Designing an antibody against a DUF7718 protein

A tyrosine on a helix, in a site otherwise rich in charged side chains, is the landmark of our target, a DUF7718 domain-containing protein from Chloroflexota. The binder is an antibody Fv.

Target sequence: MKEQGQVLSIVVIQYEAFIEGKWRAIVRFDEAHGFFHRDVLSPSGEQKKIPQPAIDKNMALTDAITHIKQFWLTYRQNYEDRLHEK

Starting antibody: VH: QVQLQESGGGLVQPRGSLKLSCAASGFTFSSSYMNWVRQAPGKGLEWVARIDKKSDSYATYYADSVRDRFTISRDDSQSMLYLQMNNLKTEDTGIYYCVRRISGNIFRYWGQGTTLTVSS VL: DIQLTQSPSSLAVSAGEKVTMNCKSSQNLLDPPFGEMSLAWYRQKPGQSPKLLIYWASKRLSGVPDRFTGSGSGTDFTLTISSVQAEDLAVYYCKQRLDDTTFGGGTKLEIK

The prefixes H: and L: mark the heavy and light chains, each numbered sequentially, and target residues carry no prefix. At the start, L:Pro33 and L:Phe34 lie against that tyrosine, Tyr75, and L:Glu36 pairs with Lys48, while the heavy chain meets Gln77, Asp81 and Glu85. Every structure here, and every verdict on whether binding rises, falls or holds, comes from computation rather than measurement.

1. Problem: What happens when we mutate H:aspartate 52 to phenylalanine and H:glycine 104 to aspartate? Solution: Predicted binding is stronger, and this candidate becomes the current lead. H:Phe52 rests against Gln77, where the aspartate had no lasting contact. In CDR-H3, the glycine only grazed Asn78, whereas H:Asp104 hydrogen-bonds to it through backbone and side chain and forms a salt bridge with Arg82. H:Lys53 also switches partners from Asp81 to Glu80. Either mutation could account for the gain.

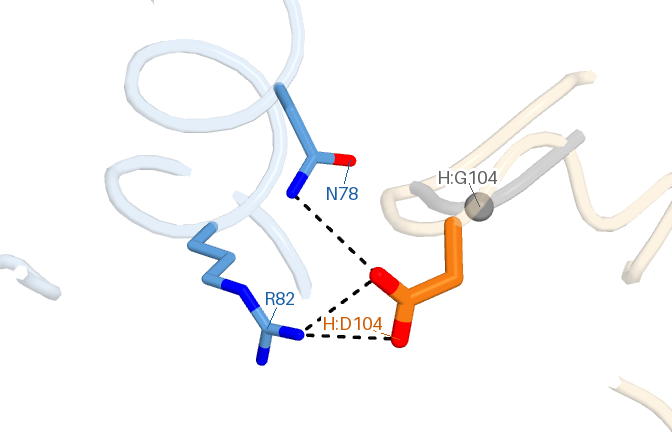
H:glycine 104 to aspartate beside Asn78 and Arg82, with the old residue gray, the new one orange and target residues blue. Only one of the repeated predictions is pictured each time, with dashes for its possible hydrogen bonds; the text follows the consensus of the predictions, so the two can differ.

2. Problem: What follows from changing H:tyrosine 33 to isoleucine, H:lysine 53 to arginine and H:asparagine 105 to glutamine? Solution: The candidate ranks higher, and all three mutations are carried forward. In CDR-H2, H:Arg53 keeps the lysine's bridge to Glu80 while also reaching Asp81 and the backbone of Gln77, as its broad guanidinium group allows. H:Ile33 gives up the tyrosine's packing against Gln77, and H:Gln105 skims Asn78 as its predecessor did. The arginine is a plausible contributor, but it is not tested alone.

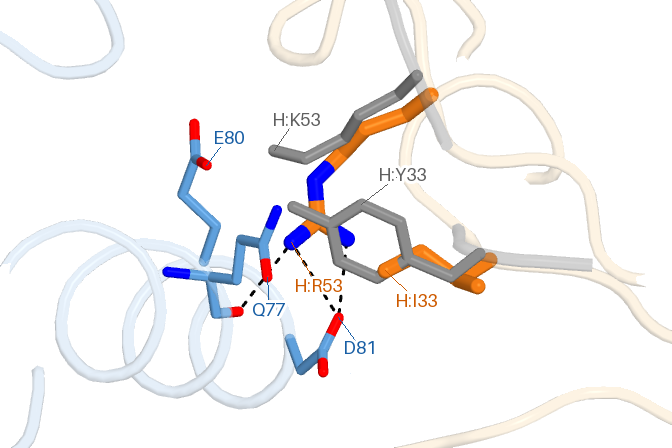
H:lysine 53 to arginine and H:tyrosine 33 to isoleucine, with Gln77, Glu80 and Asp81.

3. Problem: How does the lead respond to H:arginine 53 to serine with H:aspartate 104 to lysine? Solution: It becomes a far poorer predicted binder, so neither mutation stays. The complex cannot be modelled reliably, leaving the new contacts unknown. We can infer that serine forfeits the salt bridges to Glu80 and Asp81, and that lysine would bring a positive charge toward Arg82.

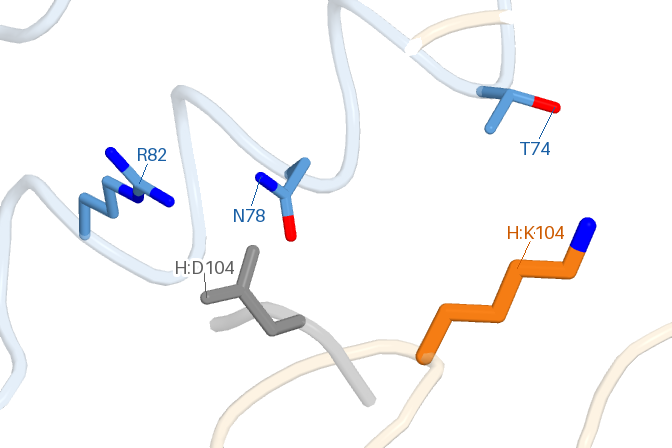
H:aspartate 104 to lysine, overlaid on the earlier design's pose, with Thr74, Asn78 and Arg82.

4. Problem: What of H:serine 31 to histidine together with H:aspartate 104 to glycine? Solution: This candidate is predicted to bind more weakly and is set aside. In CDR-H1, H:His31 still touches His84 and adds hydrogen bonds to it and to Glu20. Glycine keeps the backbone bond to Asn78 but loses the side-chain links to Asn78 and Arg82, which apparently outweigh what the histidine adds.

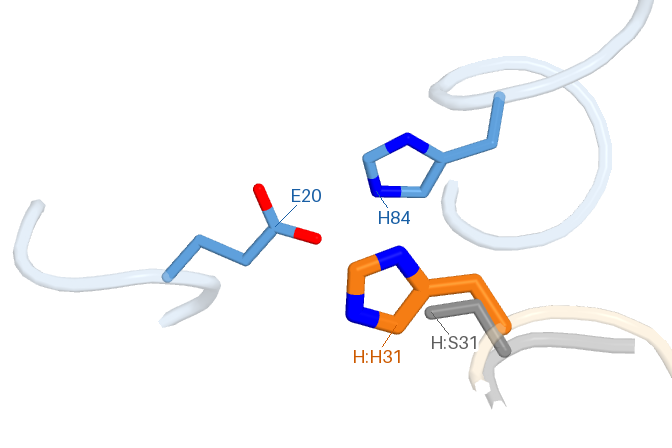
H:serine 31 to histidine, near Glu20 and His84.

5. Problem: Where do H:isoleucine 102 to arginine and L:lysine 59 to isoleucine take us? Solution: The candidate ranks lower, and the current lead stands. H:Arg102 adds a salt bridge to the existing packing against Glu85, and L:Ile59 removes a positive charge near Lys48. Both look favorable, but H:Ser103 loses contact with Asp81 and H:Asp104 loses its side-chain hydrogen bond to Asn78. A disturbed CDR-H3 may be the cost.

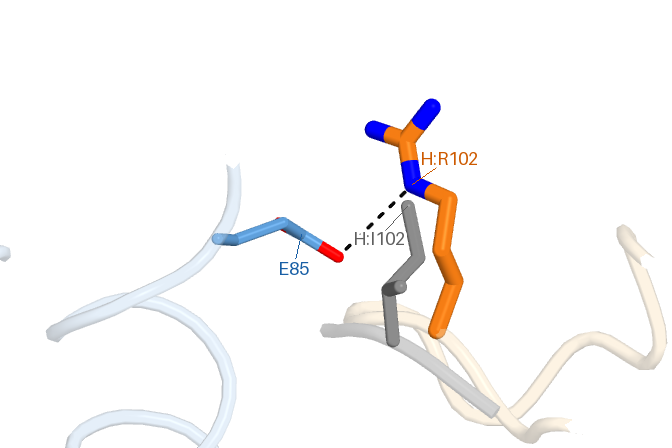
H:isoleucine 102 to arginine, beside Glu85.

6. Problem: What do we get from H:isoleucine 106 to arginine and L:glycine 35 to asparagine? Solution: We get a better predicted binder, which takes over as the current lead. H:Arg106 forms a salt bridge with Glu85 from a position that had no stable contact. In CDR-L1, L:Asn35 settles against Ile50, which the glycine only brushed, and L:Lys59 no longer sits near Lys48. Charge pairing and added packing may both help.

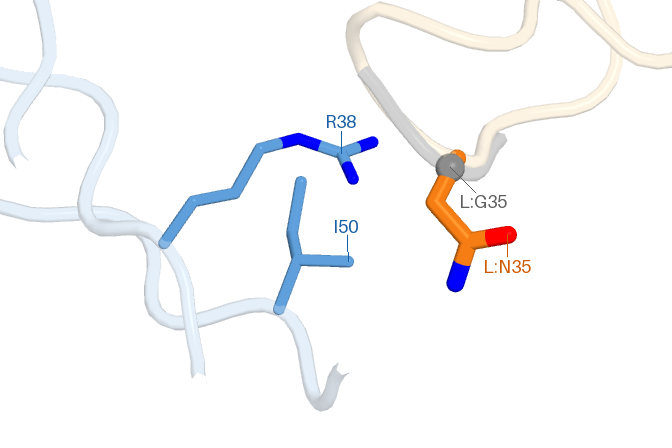
L:glycine 35 to asparagine, with Arg38 and Ile50.

7. Problem: How do H:arginine 106 to threonine and L:phenylalanine 34 to methionine fare? Solution: Predicted binding is weaker, and both are dropped. Threonine gives up the bridge to Glu85. Methionine retains the contact with Val40 and the backbone bond to Lys48, but not the ring's packing against Thr74, Tyr75 and Asn78. H:Asp104 also loses its hydrogen bonds to Asn78, so there are several possible causes.

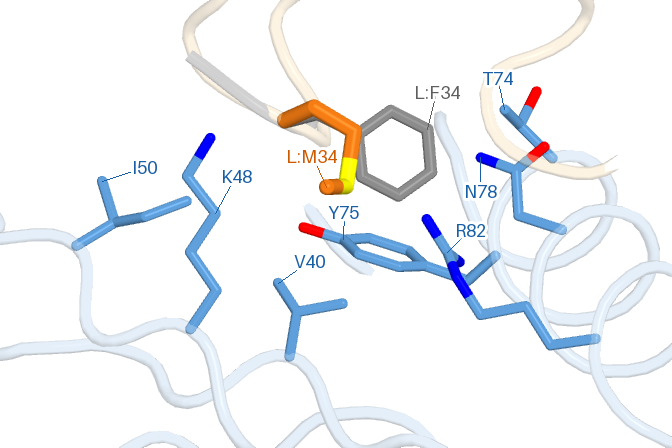
L:phenylalanine 34 to methionine, among Val40, Lys48, Thr74, Tyr75 and Asn78.

8. Problem: What is the effect of H:aspartate 104 to tryptophan and L:glutamate 36 to tyrosine? Solution: The candidate ranks far lower and is discarded. H:Trp104 lies against Asn78 and Arg82, and L:Tyr36 against Lys48, but the salt bridges the acids made to Arg82 and Lys48 are gone. So is the backbone bond from L:Phe34 to Lys48. Aromatic packing seems a poor substitute for charge pairing with these basic residues.

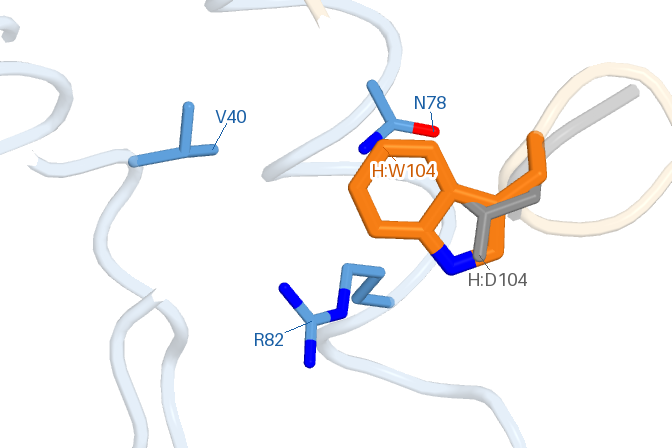
H:aspartate 104 to tryptophan, with Val40, Asn78 and Arg82.

9. Problem: What if we change H:serine 31 to glutamate, H:aspartate 56 to proline and L:proline 33 to isoleucine? Solution: The result is a poorer predicted binder, so the lead is unchanged. H:Glu31 still touches His84 but places a negative charge near Glu20 and Glu80. H:Pro56 trades a hydrogen bond with Gln77 for contact with Leu73, while L:Ile33 reproduces the proline's contacts. Repulsion and lost hydrogen bonds, including that from H:Ser55 to Glu80, are reasonable suspects.

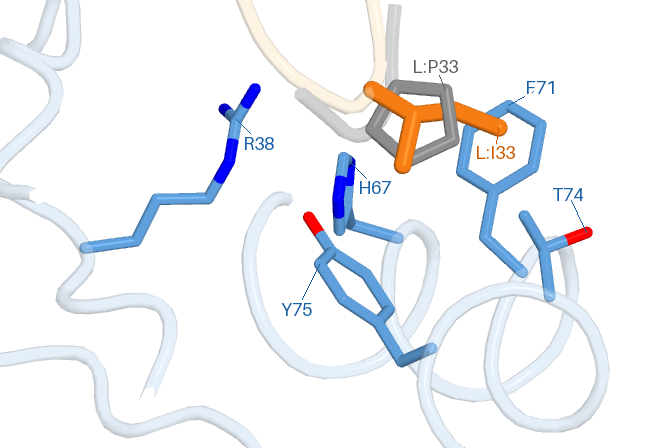
L:proline 33 to isoleucine, among Arg38, Phe71, Thr74 and Tyr75.

10. Problem: How does H:threonine 28 to arginine combine with L:phenylalanine 34 to methionine? Solution: Predicted binding is about the same, and the current lead stays. H:Arg28 bridges to Glu20 and hydrogen-bonds to His84, which the threonine scarcely reached. Methionine again sheds the packing against Thr74, Tyr75 and Asn78, and H:Asp104 again lets go of Asn78. Gains may offset losses, or both mutations may matter little.

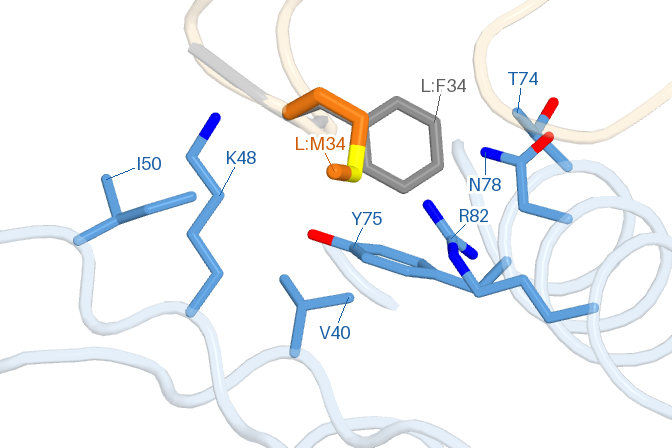
L:phenylalanine 34 to methionine, shown with Val40, Lys48, Tyr75 and Asn78.

11. Problem: What comes of H:aspartate 104 to asparagine, H:arginine 106 to histidine and L:glutamate 36 to aspartate? Solution: The candidate is predicted to bind much more weakly and is not kept. H:Asn104 loses the bridge to Arg82 and hardly meets Asn78, and H:His106 no longer engages Glu85. The shorter L:Asp36 keeps the bridge to Lys48 without the packing. These substitutions look conservative, but those in CDR-H3 remove charges that probably matter.

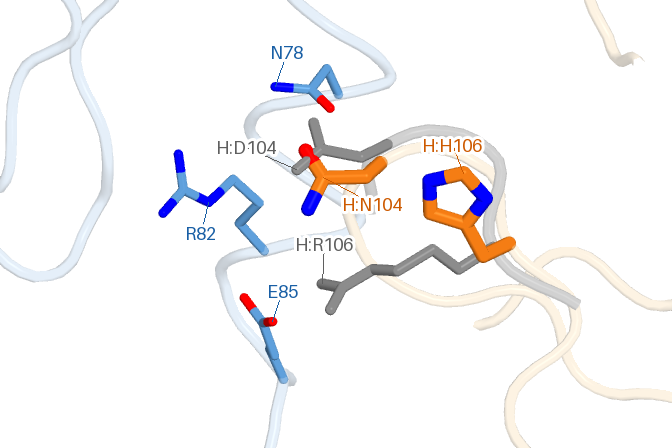
H:aspartate 104 to asparagine and H:arginine 106 to histidine, with Asn78, Arg82 and Glu85.

12. Problem: What should we expect from H:serine 55 to leucine, H:aspartate 104 to tyrosine and L:asparagine 35 to lysine? Solution: Predicted binding is far weaker, and the lead remains. No trustworthy arrangement of the complex emerges, so we can reason only from the old contacts. Leucine lacks the hydroxyl that bonded to Glu80, tyrosine lacks the charge that paired with Arg82, and a lysine beside Ile50 might be repelled by Arg38.

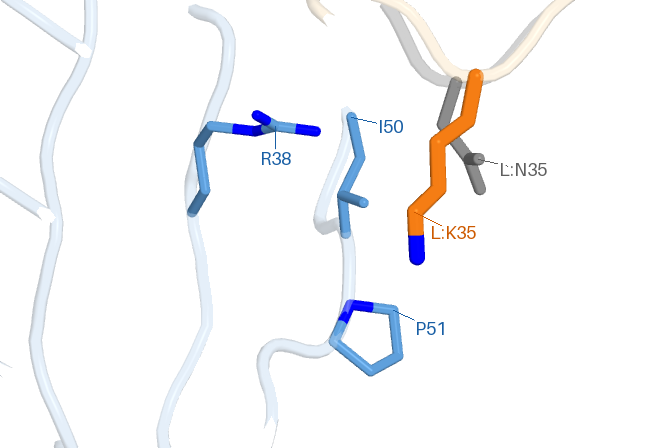
L:asparagine 35 to lysine, near Arg38, Ile50 and Pro51.

13. Problem: What do H:arginine 101 to isoleucine and H:isoleucine 102 to threonine do? Solution: The candidate ranks lower, and we leave it behind. H:Ile101 cannot form the arginine's salt bridge with Asp81, and the smaller H:Thr102 loses most of the contact with Glu85. A new hydrogen bond from H:Ser31 to His84 does not appear to compensate.

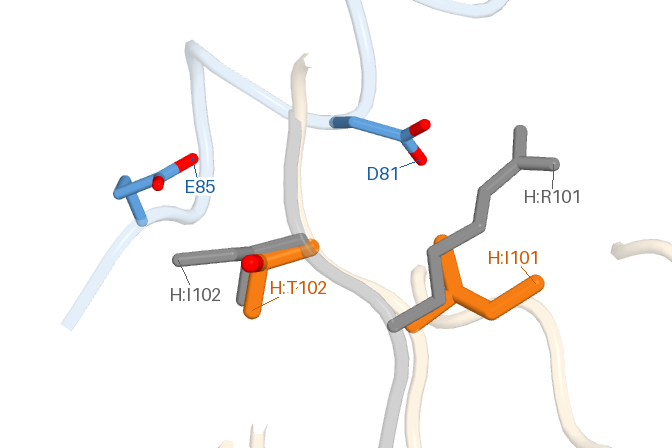
H:arginine 101 to isoleucine and H:isoleucine 102 to threonine, beside Asp81 and Glu85.

14. Problem: How do H:isoleucine 102 to glutamine, L:proline 33 to alanine and L:asparagine 35 to glycine turn out? Solution: They give a much poorer predicted binder, and none is retained. The antibody's placement is too uncertain to read contacts from. In the lead these positions lie against Glu85, the patch around Tyr75, and Ile50 respectively, so packing may be thinned in both chains at once.

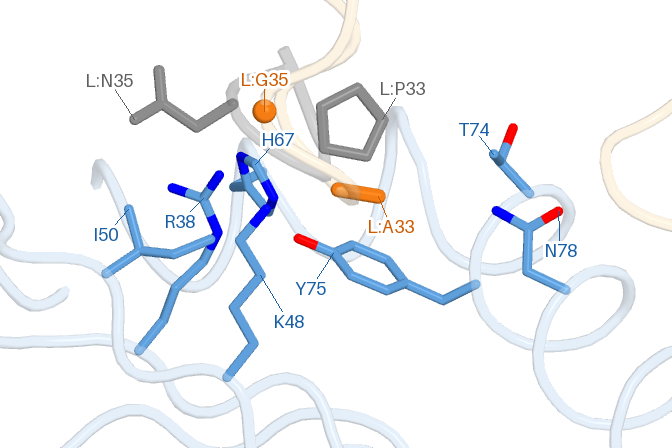
L:proline 33 to alanine and L:asparagine 35 to glycine, with Arg38, Ile50, Thr74 and Tyr75.

15. Problem: What happens with H:arginine 53 to lysine and L:proline 32 to threonine? Solution: The candidate ranks about level with the current lead, which we keep. L:Thr32 preserves the proline's backbone bond to Arg38 and its contact with Phe71. H:Lys53 holds Glu80 but loses Asp81 and the Gln77 backbone. Those extra contacts may be dispensable, which cautions against crediting arginine alone for candidate 2.

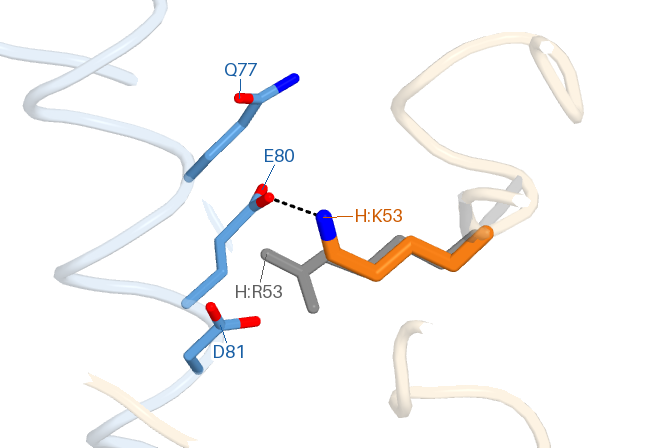
H:arginine 53 to lysine, with Gln77, Glu80 and Asp81.

16. Problem: Where do H:arginine 101 to tyrosine and L:phenylalanine 34 to isoleucine leave us? Solution: Predicted binding is much weaker, so the pair is rejected. H:Tyr101 offers Asp81 a hydrogen bond in place of a salt bridge. L:Ile34 touches only Lys48, abandoning Val40, Thr74, Tyr75 and Asn78, perhaps because a short, branched side chain cannot span that surface. CDR-H3 also loses hydrogen bonds to Asn78 and Glu85.

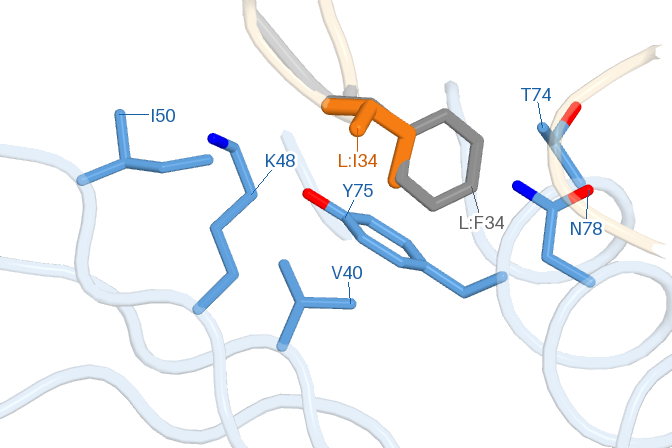
L:phenylalanine 34 to isoleucine, among Val40, Lys48, Thr74, Tyr75 and Asn78.

17. Problem: What results from H:phenylalanine 52 to aspartate and H:isoleucine 102 to leucine? Solution: Predicted binding is essentially unchanged, and the lead holds. H:Asp52 hydrogen-bonds to Gln77 where the ring lay against it, and leucine meets Glu85 as isoleucine did. This suggests, without proving it, that candidate 1 owes more to H:Asp104 than to H:Phe52.

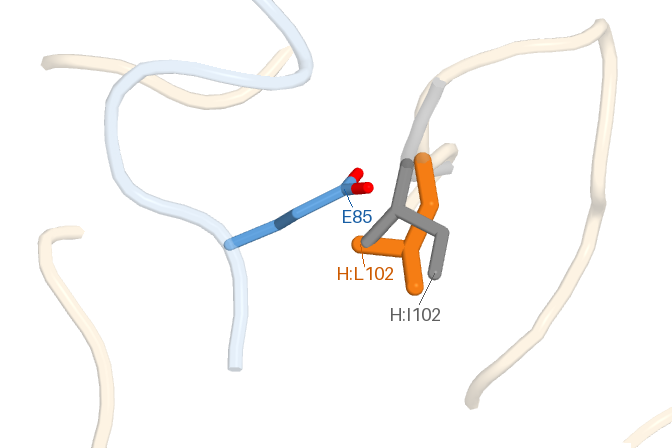
H:isoleucine 102 to leucine, beside Glu85.

The best design overall is candidate 6, a far better predicted binder than the starting antibody, with a confidently modelled interface. It carries H:Ile33, H:Phe52, H:Arg53, H:Asp104, H:Gln105, H:Arg106 and L:Asn35.

Final antibody: VH: QVQLQESGGGLVQPRGSLKLSCAASGFTFSSSIMNWVRQAPGKGLEWVARIFRKSDSYATYYADSVRDRFTISRDDSQSMLYLQMNNLKTEDTGIYYCVRRISDQRFRYWGQGTTLTVSS VL: DIQLTQSPSSLAVSAGEKVTMNCKSSQNLLDPPFNEMSLAWYRQKPGQSPKLLIYWASKRLSGVPDRFTGSGSGTDFTLTISSVQAEDLAVYYCKQRLDDTTFGGGTKLEIK

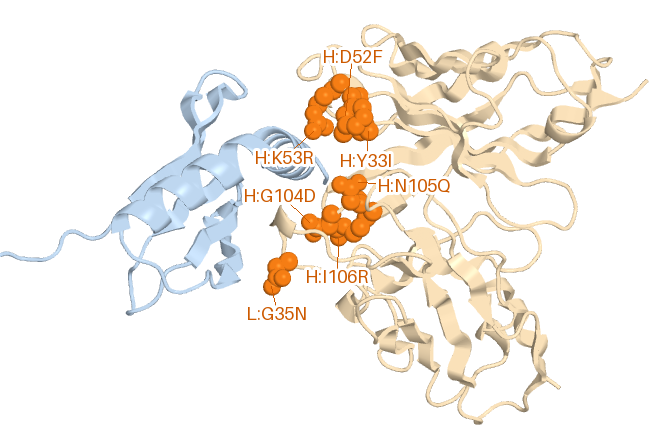
The final complex, with the target pale blue, the antibody pale orange and side chains that differ from the start as orange spheres.

What, then, does this target want? Because mutations always come in groups here, each assignment is an inference. The predictions favor a CDR-H3 whose charges complement the target's: H:Asp104 facing Arg82 and Asn78, H:Arg101 facing Asp81, and H:Arg106 facing Glu85, supported by an aliphatic H:Ile102 or H:Leu102. The case for H:Asp104 is the most consistent, since every candidate that replaces it ranks lower. In CDR-H2, either H:Arg53 or H:Lys53 suits Glu80, and Gln77 accepts packing from H:Phe52 or a hydrogen bond from H:Asp52.

In CDR-L1, the predictions favor L:Pro33 and L:Phe34 covering the surface around Tyr75, L:Asn35 against Ile50, and the acidic L:Glu36 at Lys48. L:Thr32 is tolerated, as is L:Met34 when accompanied by H:Arg28. They disfavor neutralizing or reversing the CDR-H3 charges, trading salt bridges for aromatic bulk, adding an acid near Glu20 and Glu80, and trimming the side chains with which CDR-L1 covers the target.